# Mutational analysis of an antibody Fv against ribosomal protein L21e

The target is 50S ribosomal protein L21e: MIGLSRLIKEYEVGEKVAIKIDPSVHKRRPHRRYQGKIGTIVEKRGRAYVVEISVGRRKVRKIICGREHIRGVS

The starting Fv, numbered sequentially along each chain: VH: EVKLEESGGGLVQPGGSMKLSCAASGFNMTDYTFDWVRQSPEKGLEWVAEIRSKKRGGAIHYAESVKGRFTVSRDDSKSSVYLQMNSLRAEDTGIYYCSGGKFLYWGQGTLVTVSA VL: QVVLTQSPGIMSASPGEKVTITCSASSSVKEIYWFQQKPGTSPKLWIYSTSMLRSGVPARFRGSGSGTSYSLTISRMEAEDAATYYCQQDDSYPITFGGGTKLEIK

Here is the predicted structure of the unmutated complex.
Amino acid sequence: MIGLSRLIKEYEVGEKVAIKIDPSVHKRRPHRRYQGKIGTIVEKRGRAYVVEISVGRRKVRKIICGREHIRGVS
Amino acid sequence: EVKLEESGGGLVQPGGSMKLSCAASGFNMTDYTFDWVRQSPEKGLEWVAEIRSKKRGGAIHYAESVKGRFTVSRDDSKSSVYLQMNSLRAEDTGIYYCSGGKFLYWGQGTLVTVSA
Amino acid sequence: QVVLTQSPGIMSASPGEKVTITCSASSSVKEIYWFQQKPGTSPKLWIYSTSMLRSGVPARFRGSGSGTSYSLTISRMEAEDAATYYCQQDDSYPITFGGGTKLEIK
């Protein structure tokens, strides 16, 4: 808990992010099948981000992630 | 549900000024960058200005064609974005859109006509 | 500034035909975004990051490309796909759009 200030990284809607699940955090944890997927934040719901990802070539899913489970891509 | 609504367009003479407003209802403004984009039959879609959120440094950028004449601003407490347009020219005529979230959300636009 | 040149400017396609719209950049960019616009409406973000379909976009759409050469493909044209399509880059300022491709149904 001491490192919470390092975990309050915030993102804008529209940012490109990667799913990187933090094994020490259970809240707002995406399904492990999405580990490493790249997506775009399309909405922020409270403390959670709605990330839109491609699954396969033509399918899209919206997943809900806490900030602890995403990282910026650039 | 989020919604963007532009207002303030109309007819103005060359050299005149006009201020556009964009009401961003349902937005937590600190999560969003906003852009102004205009559209005309001759030029198609043309990016005009960007204003980033405070948490991303509040950076502002302009298209070269409007730099020095247009000023973008935002008032997060009023959920609003503005475009002050000065020294207007005929080539500024078009529909002006407010866009949020790196072009994920768009308003319906407001028409600006610059004509003698 | 990065100039985006779309080709063709206008085209028609019959239902079921494959459609390809191209977007050429004057210098290399990391990715391209595509917008769909129908008359009387604002543009809609259609494909982001070159190949990622926005939610609600039919699976018959595909985006591809890299560097200076990008394309939007519709595997089987449908009447509802008639619209103007714009490419965009935001890799460098100023942000720029292509001139648009008006796609009509035959």

All structures are computer models, and all effects on binding are predicted from them rather than measured.

## The VH loops

In trial 1, VH D31E is predicted to weaken binding, so the starting design remains the incumbent. Asp and Glu both form a backbone hydrogen bond with target Val13 and lie against target Lys44 in a salt bridge. These contacts do not explain why the longer side chain fares worse.

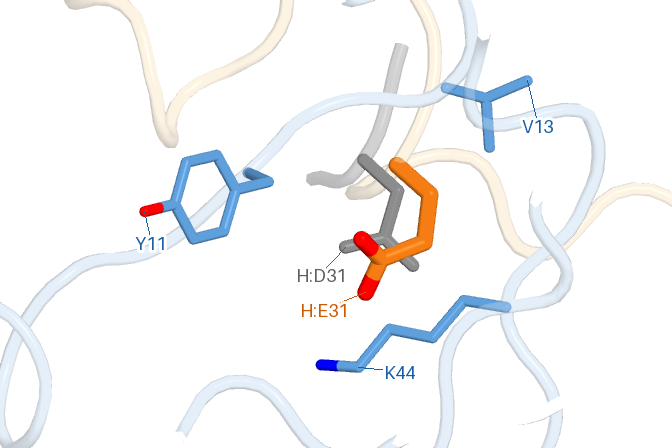
VH D31E beside target Tyr11, Val13 and Lys44, with the old side chain gray, the new one orange and the target residues blue. Here and below, any dashes link polar atoms that lie close in one sampled model; only those that persist from model to model count as bonds in the text.

Trial 2, VH K55I, comes out ahead in the prediction and is carried forward. The lysine forms a salt bridge with target Glu10 but also sits near the positive charge of target Lys44. Isoleucine still rests against Glu10, and relief of the repulsion may outweigh losing both the salt bridge and a backbone hydrogen bond from VH Ser53 to target Glu12.

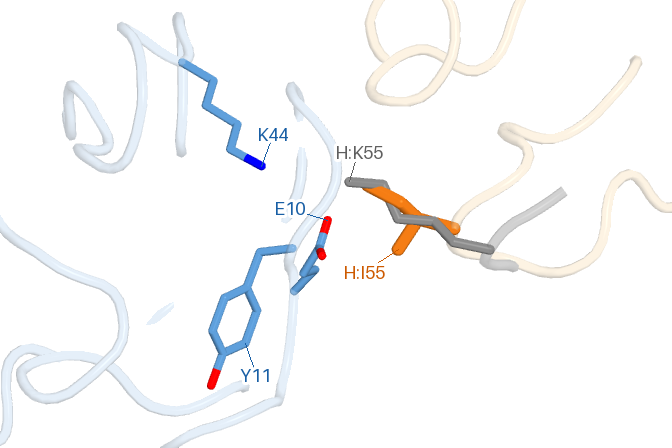
VH K55I with target Glu10, Tyr11 and Lys44.

Trial 3 combines VH Y32K/I55V/L104Y/Y105F and is strongly disfavored by the calculation. In the incumbent, these positions meet target Val13, Glu10 and Val42, with VH Tyr105 hydrogen-bonding to the Val42 backbone. The variant cannot be placed reliably on the target, and no single mutation can be blamed.

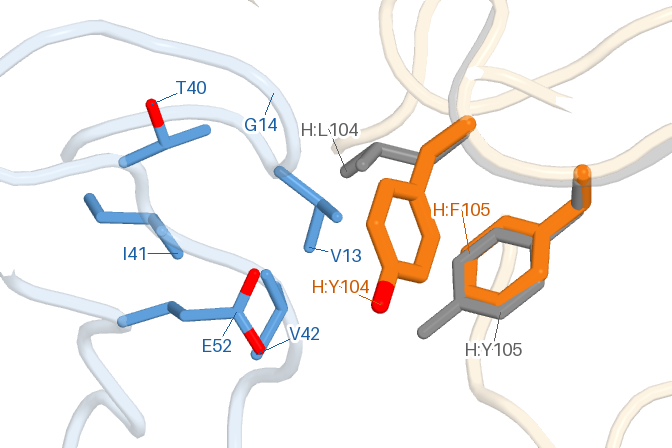
VH L104Y/Y105F overlaid on the earlier design's pose, near target Val13, Thr40 and Val42.

## CDR-L2, its framework and the VH loops

Trial 4, VL S49Y, leaves predicted binding about the same and is not kept. This CDR-L2 serine touches target Lys16. Tyrosine retains that contact and adds packing and a hydrogen bond with target Thr40, while VL Met52 gains contact with target Glu52 and Ile53. The added contacts bring no clear benefit.

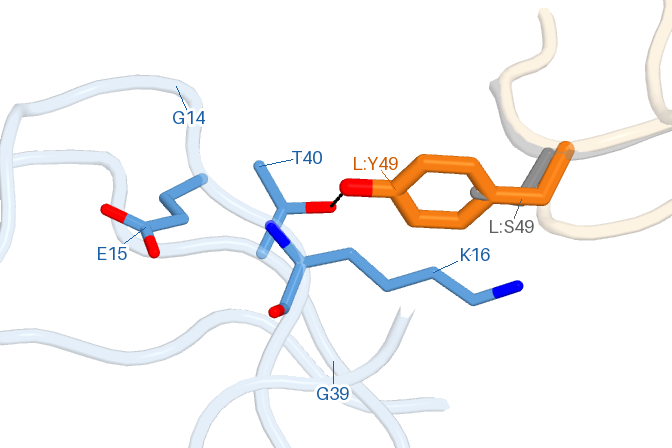
VL S49Y with target Gly14, Lys16 and Thr40.

In trial 5, VL R54L is predicted to bind far worse. The CDR-L2 arginine only grazes target Glu52, yet the leucine variant has no dependable modelled arrangement. Positive charge near Glu52 may matter, although so slight a contact does not account for the size of the loss.

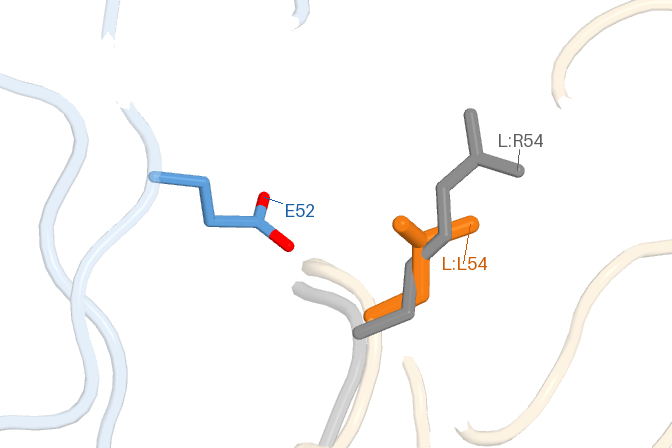
VL R54L next to target Glu52.

VH K102R, in trial 6, comes out level in the prediction, and the incumbent stands. Both side chains reach from CDR-H3 to target Gly14. Arginine adds a salt bridge with target Glu12, and VH Ile55 now meets target Tyr11, without an evident net gain.

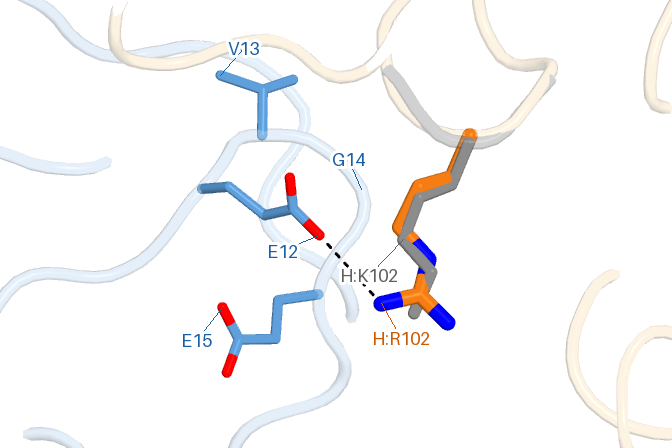
VH K102R along target Glu12, Val13, Gly14 and Glu15.

Trial 7 joins VH I55V/Y105L to VL Y48K/S49D and underperforms badly in silico. Among the residues replaced is the framework residue VL Tyr48, which lies against target Thr40 and Glu52 and hydrogen-bonds to the latter. The new complex is too uncertain to show which contacts survive.

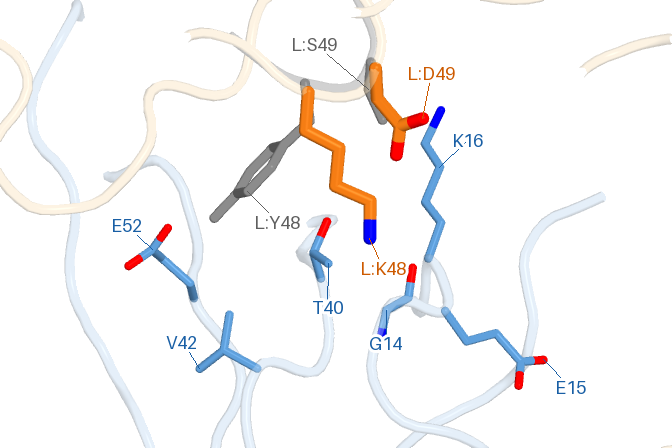
VL Y48K/S49D superimposed on the earlier design's pose, with target Lys16, Thr40 and Glu52.

Trial 8, VH R52Q/G101N/Y105L with VL Y48W, falls far behind in the prediction. It removes the charge with which VH Arg52 pairs with target Glu12 and adds a side chain at VH Gly101, close to target Val13 and Gly14. Two interface tyrosines also change, and with no reliable structure the causes remain unresolved.

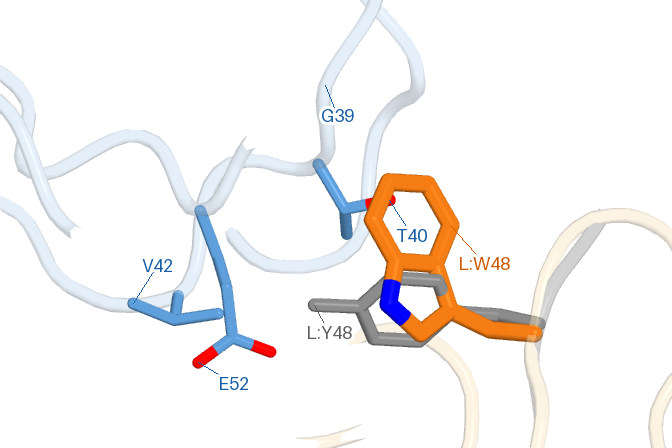
VL Y48W laid onto the earlier design's pose, beside target Thr40, Val42 and Glu52.

Trial 9 makes VL Y48K alone, which is predicted to weaken binding greatly. Lysine still touches target Thr40 and finds a hydrogen bond to the target Gly14 backbone, but loses the tyrosine's packing and hydrogen bond with target Glu52. A ring bearing a hydroxyl appears to suit this site better than a flexible cation, despite the nearby acid. This mutation could be enough to explain trial 7.

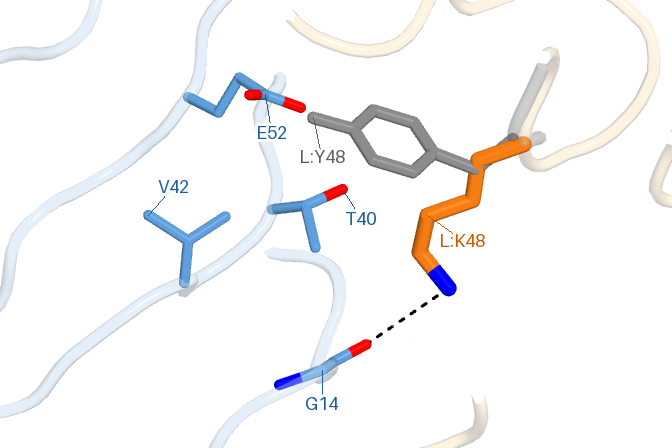
VL Y48K with target Gly14, Thr40, Val42 and Glu52.

In trial 10, VH L104W is heavily disfavored by the calculation. The CDR-H3 leucine makes a hydrophobic contact with Val42 on a target strand, whereas the tryptophan variant yields no trustworthy placement. Limited room for a large ring is a plausible reason, consistent with the tyrosine placed here in trial 3.

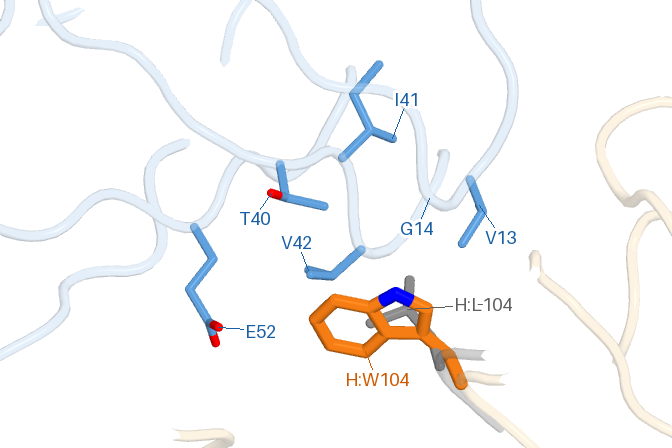
VH L104W near target Val13, Thr40, Ile41 and Val42.

Trial 11, VL M52I, is predicted to bind worse. The CDR-L2 methionine lies across target Ile38 and Gly39, while isoleucine contacts target Ser54 instead. The shorter, branched side chain may be unable to reach the original patch.

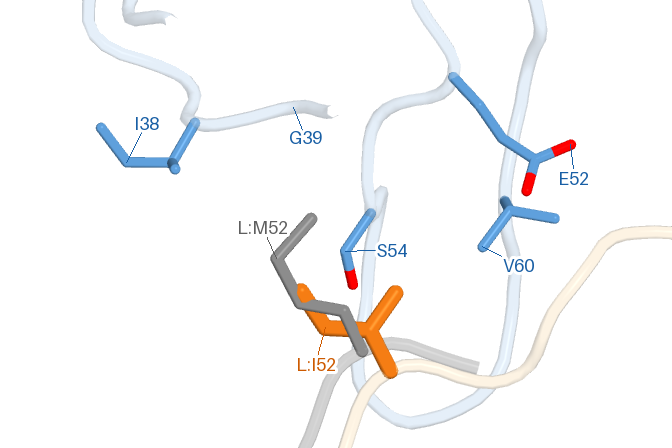
VL M52I with target Ile38, Gly39 and Ser54.

## Around the target's Glu10–Val13 loop

In trial 12, VH D31F outperforms the incumbent in silico and is retained alongside VH K55I. The CDR-H1 aspartate forms a salt bridge with target Lys44 but lies near the like charge of target Glu10. Phenylalanine packs against both and preserves the backbone hydrogen bond with target Val13, while VH Tyr32 gains a hydrogen bond to the Lys44 backbone. As in trial 2, a nonpolar residue seems to suit this mixed-charge surface, which also fits the failure of glutamate to help in trial 1.

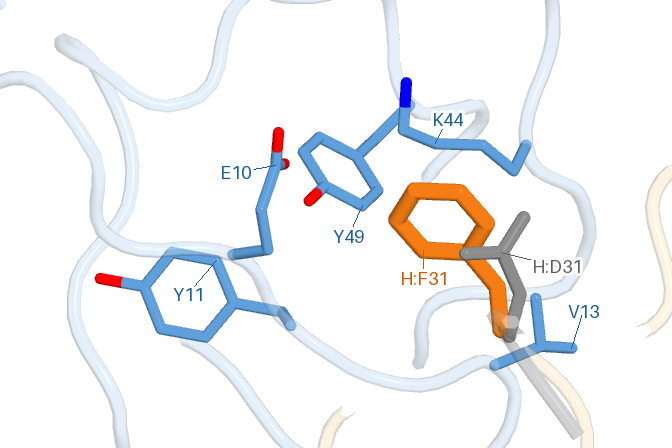
VH D31F with target Glu10, Val13, Lys44 and Tyr49.

Trial 13, VH S53T/G101L/Y105R with VL L53W, is predicted to bind much worse. In the incumbent, VH Ser53 hydrogen-bonds to target Glu12 and VH Tyr105 to the target Val42 backbone, while VH Gly101 and VL Leu53 only brush the target. Added bulk may disturb the fit, but the variant's position is too uncertain to tell.

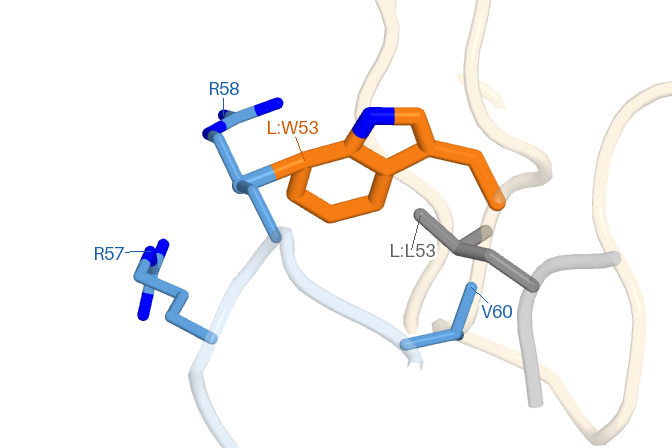
VL L53W overlaid on the earlier design's pose, near target Arg57, Arg58 and Val60.

Trial 14 repeats VH K102R on the current incumbent, and the calculation is again indifferent. Arginine keeps the contact with target Gly14 and adds packing and a salt bridge with target Glu12. That acid already pairs with VH Arg52, so another cation may offer little. Lysine stays.

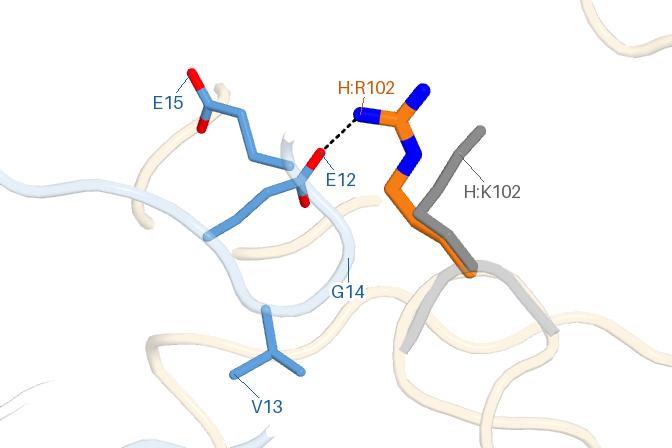
VH K102R beside target Glu12, Val13, Gly14 and Glu15.

## The VH loops and CDR-L2 across the target's loop and strands

Trial 15 combines VH R52K/R56K with VL S49Y/S55Y and is predicted to strengthen binding, so all four mutations enter the incumbent. In CDR-H2, Lys52 gives up the arginine's salt bridge with target Glu12 and makes no consistent contact. VH Lys56 loses a hydrogen bond to the target Glu10 backbone but still touches Glu12 and pairs with target Glu15. VH Ile55 gains contact with target Tyr11 and Glu12.

Where serine only skimmed target Lys16, VL Tyr49 packs against target Lys16 and Thr40 and hydrogen-bonds to the target backbone at Gly14 and Lys16. VL Tyr55 keeps the serine's contacts with target Glu52 and extends to target Val60 and Lys62, while VL Arg54 gains a salt bridge with Glu52. Broader coverage by the tyrosines may contribute, but no mutation can be credited individually, and VL S49Y alone was neutral in trial 4.

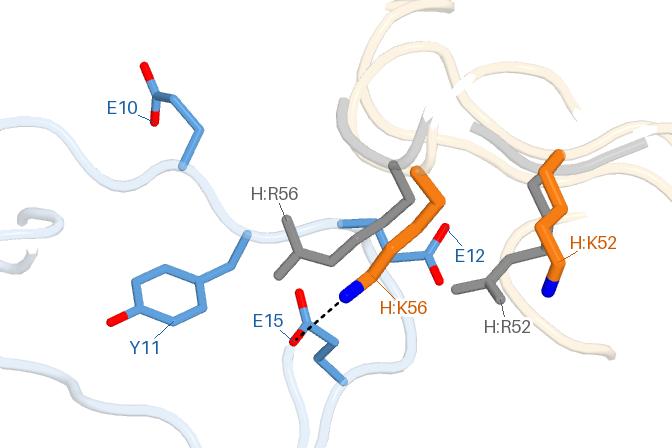
VH R52K/R56K with target Glu10, Tyr11, Glu12 and Glu15.

Trial 16, VH F31D/K56R with VL Y49Q/R54H, comes out far behind in the prediction. It removes the VH ring that covers target Glu10, Lys44 and Tyr49, the VL ring over target Lys16 and Thr40, and the arginine paired with target Glu52. No credible complex emerges. The loss agrees with trials 5 and 12, though the mutations' shares cannot be separated.

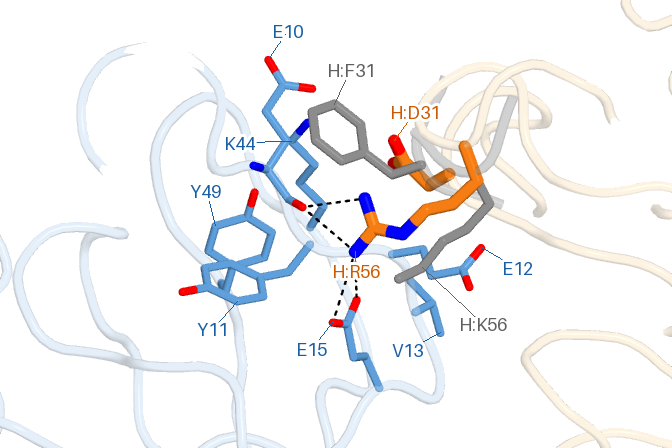
VH F31D/K56R near target Glu10, Glu12, Glu15 and Lys44.

In trial 17, VL M52W performs on a par with the incumbent in silico and is not adopted. Tryptophan covers target Ile38 and Gly39 as methionine does, supporting the idea that reaching this patch matters. VL Tyr48 gains packing with target Glu52, while VH Lys56 loses packing with target Glu15 and VL Tyr49 loses its hydrogen bond to the target Lys16 backbone.

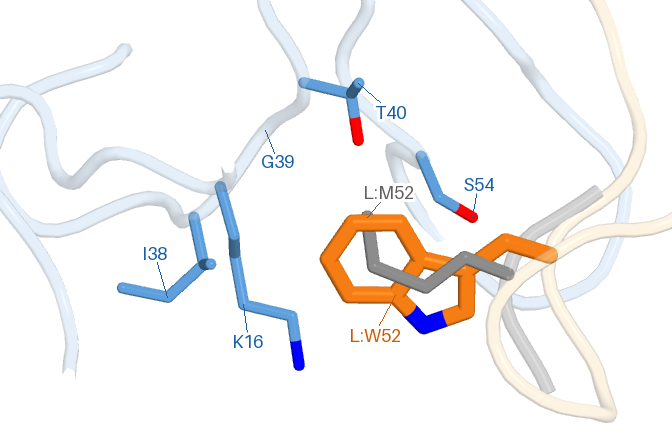
VL M52W with target Lys16, Ile38, Gly39 and Thr40.

## The whole interface

The best design comes from trial 15 and carries VH D31F/R52K/K55I/R56K and VL S49Y/S55Y. It is predicted to bind far better than the starting Fv, and its interface is modelled with confidence.

Its sequence: VH: EVKLEESGGGLVQPGGSMKLSCAASGFNMTFYTFDWVRQSPEKGLEWVAEIKSKIKGGAIHYAESVKGRFTVSRDDSKSSVYLQMNSLRAEDTGIYYCSGGKFLYWGQGTLVTVSA VL: QVVLTQSPGIMSASPGEKVTITCSASSSVKEIYWFQQKPGTSPKLWIYYTSMLRYGVPARFRGSGSGTSYSLTISRMEAEDAATYYCQQDDSYPITFGGGTKLEIK

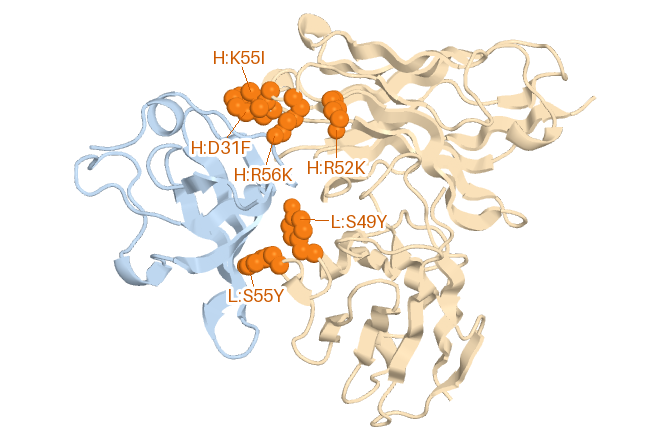
The final complex, with the target pale blue, the binder pale orange and the side chains that differ from the start as orange spheres.

Near target Glu10 and Lys44, the predictions favor nonpolar packing, with Phe at VH 31 and Ile at VH 55, probably because a charge that attracts one of these residues repels the other. Target Glu12 and Glu15 take polar partners: hydrogen bonds from VH Thr33 and Ser53, and a salt bridge from VH Lys56.

Along the target's strands, the calculations favor Leu at VH 104, Tyr at VL 48, Arg at VL 54, and a side chain at VL 52 that reaches target Ile38 and Gly39, such as Met or Trp. Tyrosines at VL 49 and 55 are favored as part of a combination, and VH Tyr105 appears worth keeping, although it is never changed alone.

The predictions argue against acids at VH 31, Trp at VH 104, Lys at VL 48, Ile at VL 52 and Leu at VL 54. They also give no reason to pursue salt bridges for their own sake: an extra one to target Glu12 changes little, and both favored single mutations give one up.